# Mutating a nanobody against a nickel-type superoxide dismutase maturation protease

The target was the nickel-type superoxide dismutase maturation protease of Cyanophyceae, or possibly one domain of it.

Target sequence: MVLWLLRQRRRFRVVGASMLPLLEPGVEVLIDPSAYRQQRPQPGDLVVADHPRQPGLLLIKWVVYVDADGCFLQGLNAMESTDSRKFGLVPWAGLVGQVVCRLP

Starting nanobody, numbered sequentially along the chain: DVQLVESGGGLVQPGGSLRLSCAASGRTFDLFYTGWFRQAPGKAREFVVAINIFGNTKDAVSLEGRFTISRDNAKNTVYLQINSLRPEDTAVYYCASSTSFGVSAGTFRGKVDYWGQGTLVTVSS

Predicted starting complex, target first:
């Protein structure tokens, strides 16, 4: 049994332009949903998270800083990103996983 | 393709300083981490430090704050400032870059996509 079978990965398709030029809309990324079960995110991680005020809406952003209550997230493309600059910290329970790579 | 070109190596006395540069050219928009490895004569290539496009860094534990990485996004260039140089810092220093987002100091070597040709740093006794 290979190690990757013990660490389930999830695919997400990027929607919107908030992470341009790093992530183009339509690109798929691979998510490790277990990345934060035993540890908190660090600044500079890319994450998928639930929007703190719109249940079911998923965000892909980078972690600017963390504190006791959650993560401050931003998009790379400020013109096209609604993120923690508007809605504040994303709570720990809102983290879906760490973005680990692009898919071809 | 991506090309990484190191510069700034040379001969220095113990206690001196150098600044190494790594200029990236080509299809650089996919690069996420850029960093430095070094290889002393007869030794394995070892990780020194890396920085991502947001300015966040991953370091080897034993650097004692003597190595500082920075980046200039406009020039697609990453710098390594080495202070308080010691004879054991003598090595070929290699620039390395990765398109992977999830790396640590222990995993970066396996995630490197592009290597430079290296620049020699010699610290005389």
């Amino acid at each position: 049994m290979v190690l990757w079978l013990l660490r389930q990965r999830r695919r997400f398709r990027v929607v919107g332009a908030s992470m341009l030029p790093l992530l183009e809309p339509g690109v798929e990324v691979l998510i490790d949903p277990s990345a934060y079960r035993q540890q908190r995110p660090q600044p500079g991680d890319l994450v998928v998270a639930d929007h703190p005020r719109q249940p079911g809406l998923l965000l892909i952003k980078w972690v600017v800083y963390v504190d006791a209550d959650g993560c401050f997230l931003q998009g790379l493309n400020a013109m096209e990103s609604t993120d923690s600059r508007k809605f504040g910290l994303v709570p720990w329970a809102g983290l879906v996983g760490q973005v680990v790579c692009r898919l071809p | 393709d991506v090309q990484l070109v190191e510069s700034g190596g040379g001969l220095v006395q113990p206690g001196g300083s150098l600044r190494l540069s790594c200029a990236a050219s080509g299809r650089t928009f996919d690069l996420f981490y850029t960093g430095w490895f070094r290889q002393a004569p007869g030794k394995a290539r070892e990780f020194v430090v890396a920085i991502n496009i947001f300015g966040n860094t991953k370091d080897a534990v034993s650097l004692e704050g003597r190595f500082t990485i920075s980046r200039d996004n406009a020039k697609n260039t990453v710098y390594l400032q080495i202070n308080s140089l010691r004879p054991e810092d003598t090595a070929v220093y290699y620039c390395a870059s990765s398109t992977s987002f999830g790396v640590s100091a222990g995993t970066f070597r396996g995630k490197v996509d592009y290597w430079g040709q290296g620049t020699l740093v010699t610290v005389s006794s």

All structures and effects on binding were a prediction model's best guesses, presumably reasonable but not measured.

## Polar and aromatic contacts of the binding loops

In the D30A+N56S mutant, the predicted interaction with the target was greatly weakened. In the binder, D30 of CDR1 had formed a salt bridge and a backbone hydrogen bond with target R102, while N56 of CDR2 had rested against target P43 and G44, hydrogen bonding to the G44 backbone. Alanine has no charge and serine has less reach than asparagine, so either mutation could have been costly, but the mutant could not be placed reliably. The starting design remained the parent sequence.

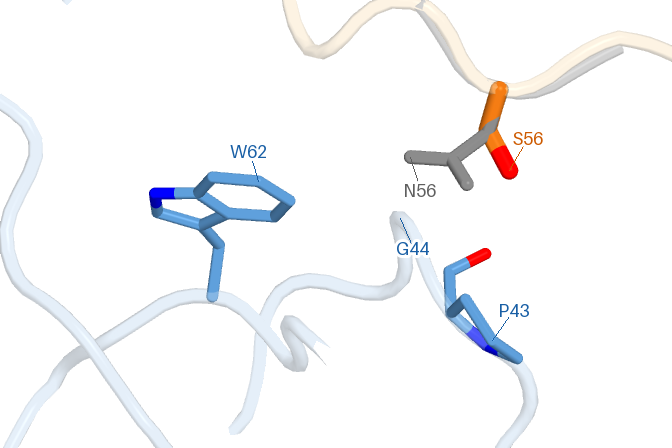
N56S laid onto the earlier design's pose, with the old side chain gray, the new one orange, and target P43, G44 and W62 blue. These views use one predicted model apiece and draw its polar contacts as dashes; the text follows the consensus of the predictions, so the two can differ.

Put simply, F54V+F101W was predicted to make the binder stick far less tightly. Binder F54 had covered target G44, L46, W62 and L76. Binder F101, in CDR3, had nestled among target L22, L23, L46 and the strand from V99 to R102, sharing a backbone hydrogen bond with V100. No dependable pose emerged, but valine may have covered too little surface, or tryptophan needed too much room.

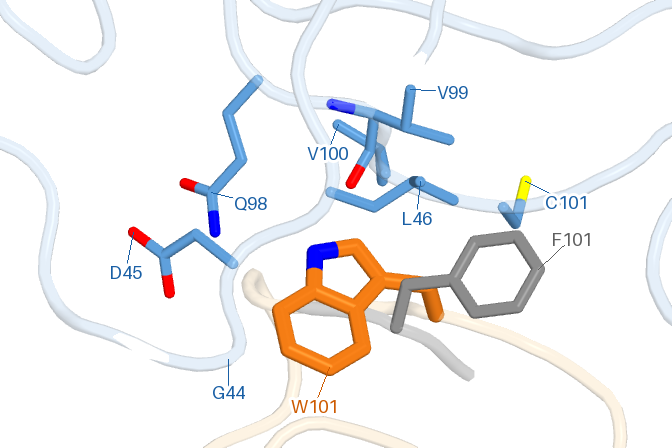
F101W with target G44 to L46 and Q98 to C101.

## CDR3 and the periphery of the interface

The A105S+T107G mutant showed reduced binding in the prediction. Neither CDR3 position touched the target consistently, before or after, yet the salt bridge between binder D30 and target R102 disappeared. The local contacts did not explain this, although a change in loop shape was possible.

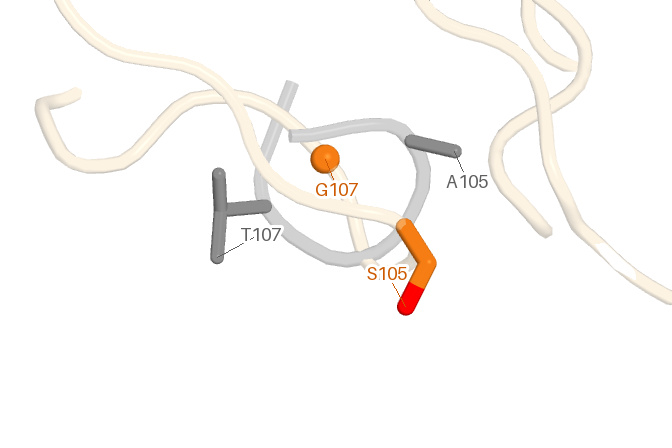
A105S+T107G, with no target residue near enough to draw.

Our model estimated that F29S+G102A boosted binding, and this mutant became the parent sequence. Binder F29 had only grazed target L22 and R102, and serine made no lasting contact. At binder position 102, alanine brushed target Q98, V99 and V100 just as glycine had. The contacts offered no clear explanation, though alanine, being less flexible, may have steadied the backbone beside binder F101.

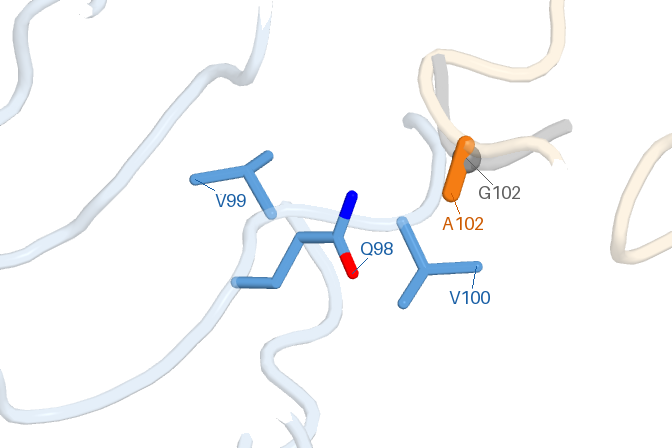
G102A beside target Q98, V99 and V100.

In the R109L+G110S mutant, the modelled interaction was strengthened, and both mutations joined the parent sequence. Binder R109 had touched target V100 and formed a salt bridge with target D32, but it also lay near the positively charged target R9. Leucine kept no regular contact, and binder position 110 had none with either side chain. Relief of charge repulsion may have outweighed the lost salt bridge, although an effect of G110S on the loop could not be excluded.

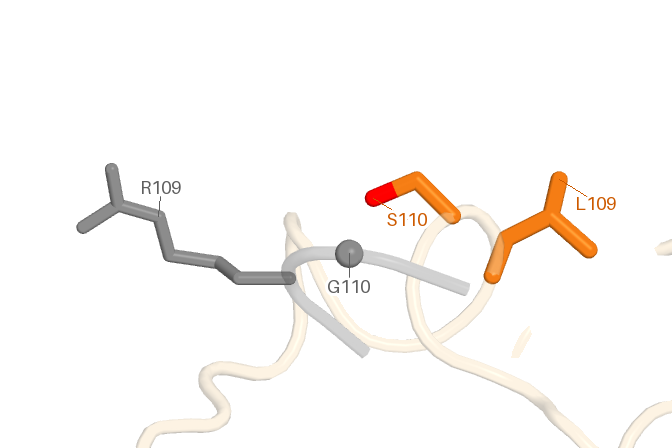
R109L+G110S, with the old binder laid onto the new pose and no target residue near enough to draw.

## The target's leucine patch and the loops around it

F54Y+F101W was expected to make the binder stick much less tightly than the parent sequence. There, binder F54 lay against target G44, L46 and W62, and binder F101 sat between the target's leucines and its V99 to R102 strand. Both replacements were aromatic, yet the model found no convincing arrangement. The added hydroxyl or the larger ring system presumably fitted this mostly nonpolar surface poorly.

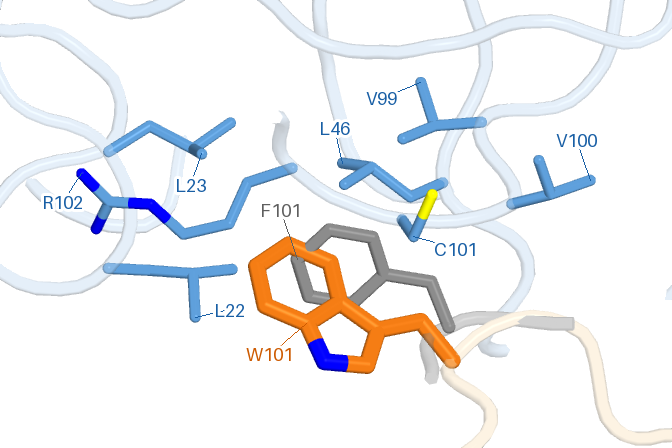
F101W among target L22, L23, L46 and V99 to R102.

The F101W+A102G mutant showed sharply reduced predicted binding. In the parent sequence, binder A102 now rested on target V100, next to the contacts of binder F101. Glycine removed its methyl group, and the binder's position became uncertain. Every mutant containing F101W had fared this way, suggesting that tryptophan was too bulky, although it was never tested alone.

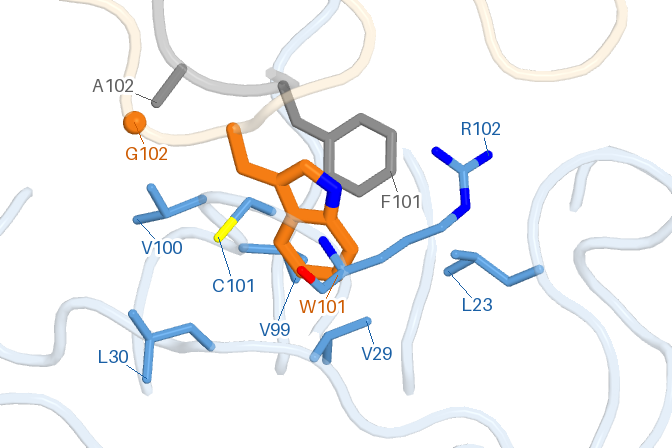
F101W+A102G laid onto the earlier design's pose, with target L23, V29, L30 and V99 to R102.

Our model estimated that L31I+G106S left binding about the same. Neither binder position engaged the target consistently in either form, which probably explained why these modest changes were tolerated. The parent sequence was kept.

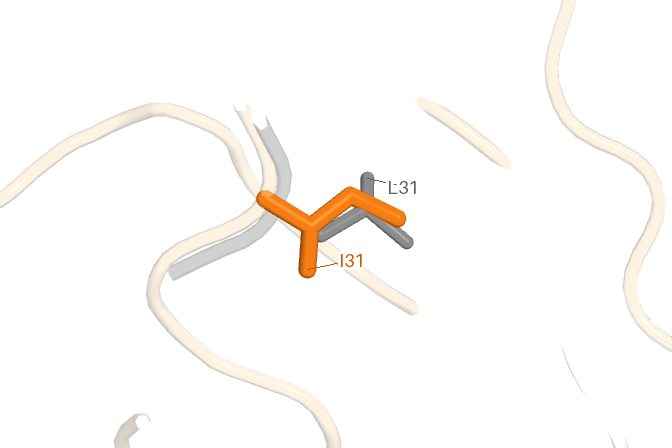
L31I, with no target residue near enough to draw.

In the A102G+A105G mutant, the computed interaction was weakened. Where binder A102 had packed against target V100, glycine only skimmed Q98 to V100. Binder G105 gained a faint touch on target Q39, but binder S100 lost a hydrogen bond that it made to the target V100 backbone in the parent sequence. Together, the glycines may have made CDR3 too mobile to lie firmly along the strand.

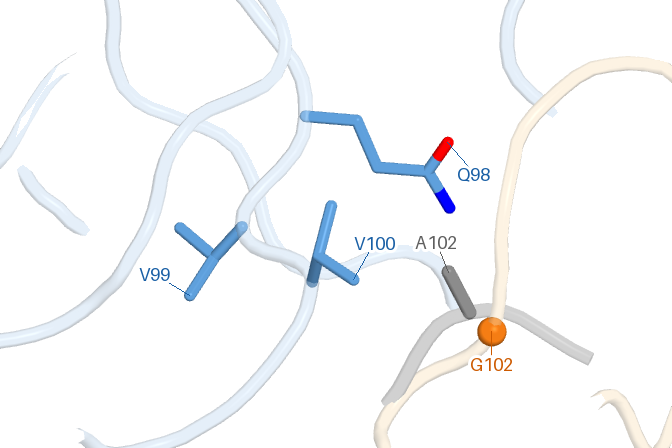
A102G beside target Q98, V99 and V100.

## CDR1 and CDR2 around target L46

Put simply, D30L+F32R was predicted to loosen the binder's hold greatly. Leucine lost the contacts of binder D30 with target R102, including the salt bridge. Binder F32 had lain on target L22 and L46, whereas arginine scarcely reached L22 and R102. Binder F54 picked up target M19 and L22, but binder F101 lost target L23 and R102, and binder S100 lost its hydrogen bond. Removing a negative charge and adding a positive one probably suited neither the target's arginine nor its leucines.

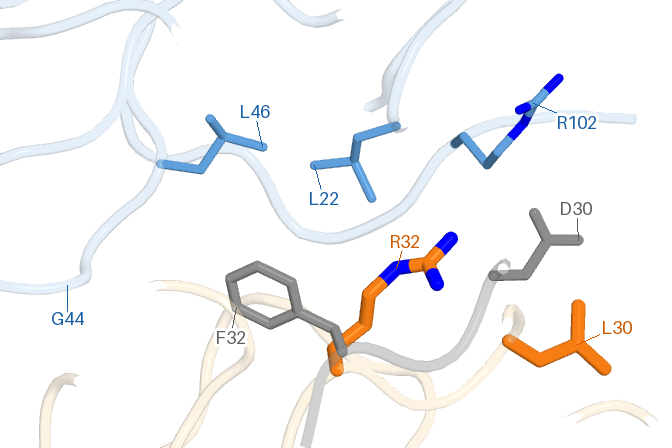
D30L+F32R with target L22, G44, L46 and R102.

The F32G+S100T mutant showed greatly reduced binding in the model. Threonine preserved the hydrogen bond from binder position 100 to the target V100 backbone, but glycine gave up the packing on target L22 and L46. Binder D30 also lost its packing and backbone hydrogen bond with target R102, and binder F54 exchanged target L46 for M19. This suggested that the F32 ring helped to position its neighbors, though S100T may have contributed to the loss.

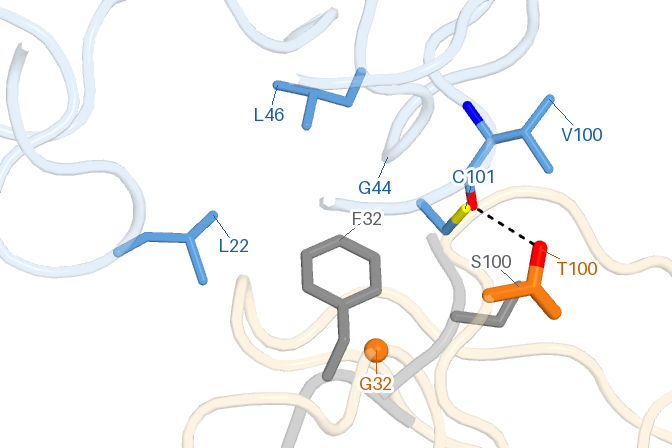
F32G+S100T with target L22, G44, L46, V100 and C101.

Our model estimated that N52G+F54M diminished binding severely. Glycine lost the hydrogen bond from binder N52 to the target G44 backbone. Methionine touched target W62 and L76, but not G44 and L46, which the phenyl ring had covered. In CDR1, F32 parted from target L46, and D30 lost its packing and backbone hydrogen bond with target R102. The seating of CDR1 thus appeared to depend on that of CDR2.

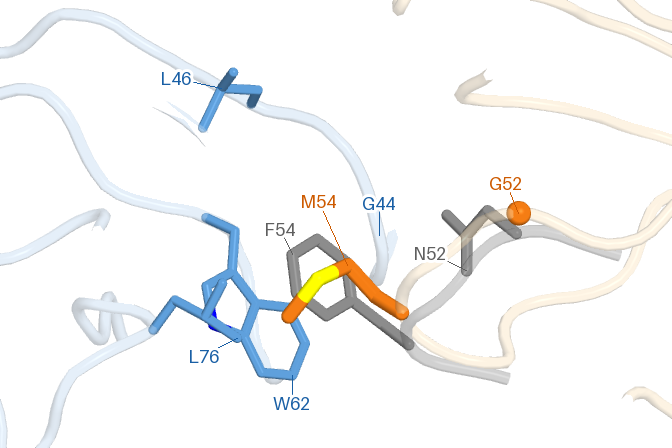
N52G+F54M with target G44, L46, W62 and L76.

## Target strands and the neighboring nonpolar surface

In the F32R+A102P mutant, the predicted interaction was much weakened. Binder F32 had covered target L22 and L46, and binder A102 had leaned on target V100, but the mutant gave no trustworthy pose for comparison. Arginine brought charge to a nonpolar site, while proline may have bent the backbone next to binder F101 out of a strand-pairing shape.

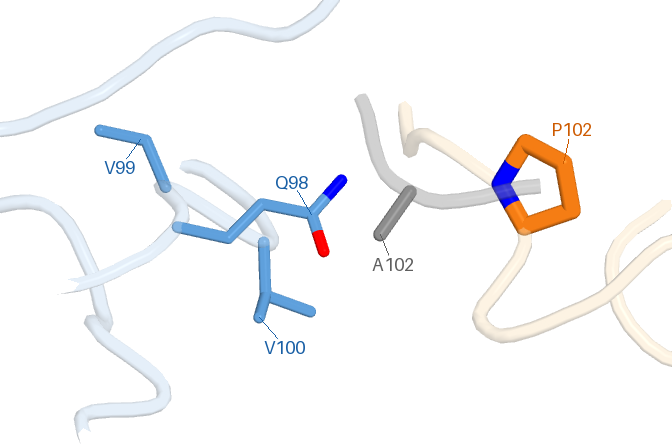
A102P laid onto the earlier design's pose, beside target Q98, V99 and V100.

F101L+A102G was expected to make the binder stick far less tightly. It altered both the ring among the target's leucines and the methyl group on target V100, and the complex could no longer be modelled with confidence. A102G had done less harm when paired with A105G, which cast suspicion on F101L. Leucine is hydrophobic, but it may not have filled the space occupied by a flat ring.

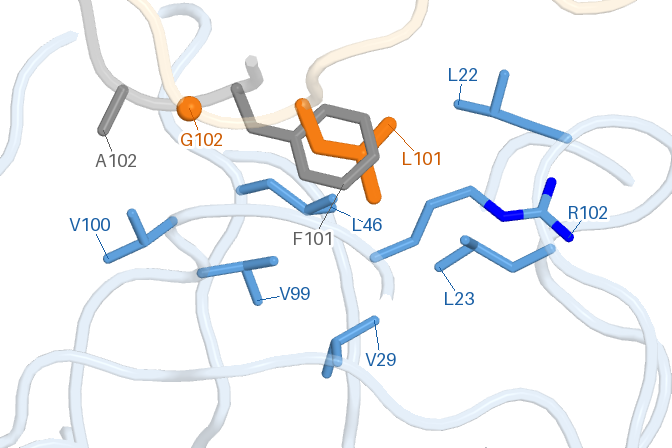
F101L+A102G with target L22, L23, V29, L46, V99, V100 and R102.

The F32N+N56V mutant showed reduced predicted binding. Valine stayed against target P43 and G44, but its side chain could not hydrogen bond to the G44 backbone. Asparagine at binder position 32 traded packing on target L22 and L46 for glancing contact with L22 and R102. Binder F54 moved from target G44 toward M19 and L22, and binder D30 again lost its packing and backbone hydrogen bond with target R102. A small polar group seemed a poor substitute for the ring, though the missing bond to G44 could also have mattered.

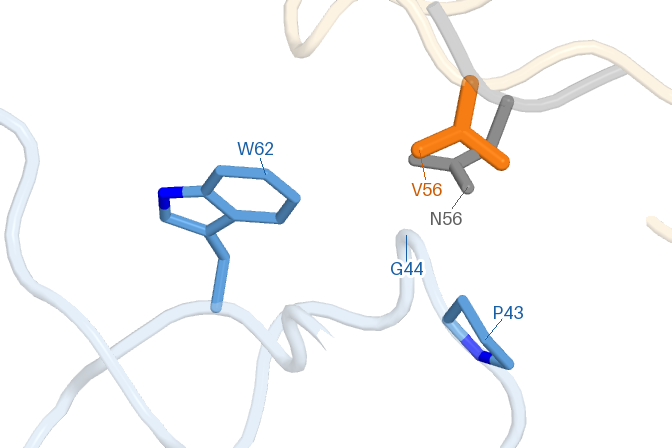
N56V with target P43, G44 and W62.

Our model estimated that F32Q+F101L diminished binding greatly. Both of these binder phenylalanines had touched target L22 and L46, and without them no credible pose was found. Polar glutamine and the smaller leucine probably covered that patch inadequately, but their effects could not be separated.

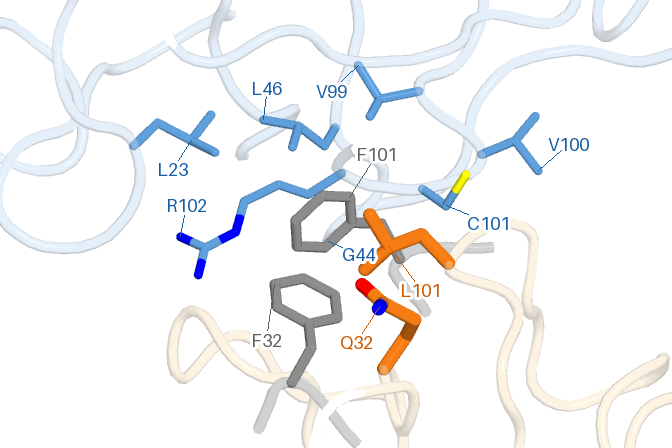
F32Q+F101L with target L23, G44, L46 and V99 to R102.

In the N52D+F101Y mutant, the computed interaction was severely weakened. Binder N52 had hydrogen bonded to the target G44 backbone, and binder F101 had been surrounded by largely nonpolar target residues. The new contacts were too uncertain to read. Aspartate cannot donate a hydrogen bond as asparagine does, and tyrosine adds a hydroxyl that is costly to bury, so either seemingly conservative mutation could have been responsible.

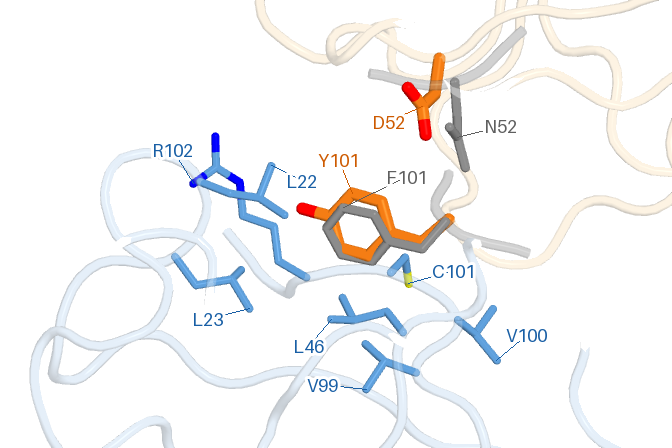
N52D+F101Y with target L22, L23, L46 and V99 to R102.

## The whole interface

The best design carried F29S+G102A+R109L+G110S. It was predicted to bind far better than the starting nanobody, and its interface was modelled with moderate confidence.

Final sequence: DVQLVESGGGLVQPGGSLRLSCAASGRTSDLFYTGWFRQAPGKAREFVVAINIFGNTKDAVSLEGRFTISRDNAKNTVYLQINSLRPEDTAVYYCASSTSFAVSAGTFLSKVDYWGQGTLVTVSS

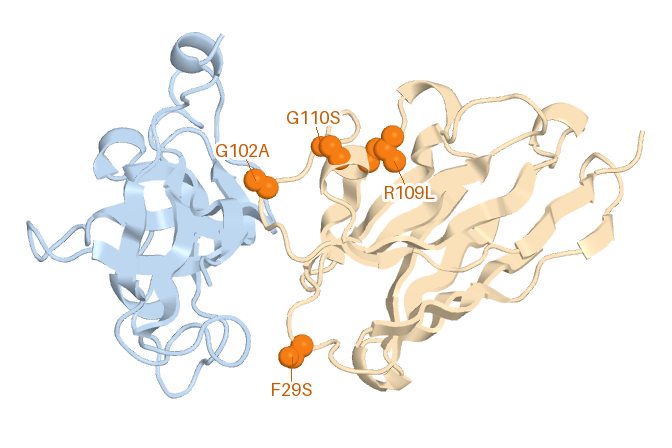
The final complex, with the target pale blue, the binder pale orange and the side chains that differ from the start as orange spheres.

The predictions favored phenylalanine at binder positions 32, 54 and 101, all converging on target L46, with binder I53 adding contact to target L22. F101 also paired its backbone with target V100. Every mutant that replaced one of these rings fared worse, although each carried a second mutation.

Around this core, the predictions favored aspartate at binder position 30 to meet target R102, and asparagines at binder positions 52 and 56 to hydrogen bond to the target G44 backbone. Against target V100, they favored a hydroxyl side chain at binder position 100 and alanine at binder position 102.

The predicted gains came from the periphery and left the core residues unchanged, with one of them accompanying the removal of a positive charge near target R9. The changes to avoid, as far as paired mutations could show, were resizing or hydroxylating the core rings, placing glycine or a polar or charged residue at binder position 32, removing the polar contacts to target G44 and R102, adding glycines to CDR3, and putting proline beside binder F101.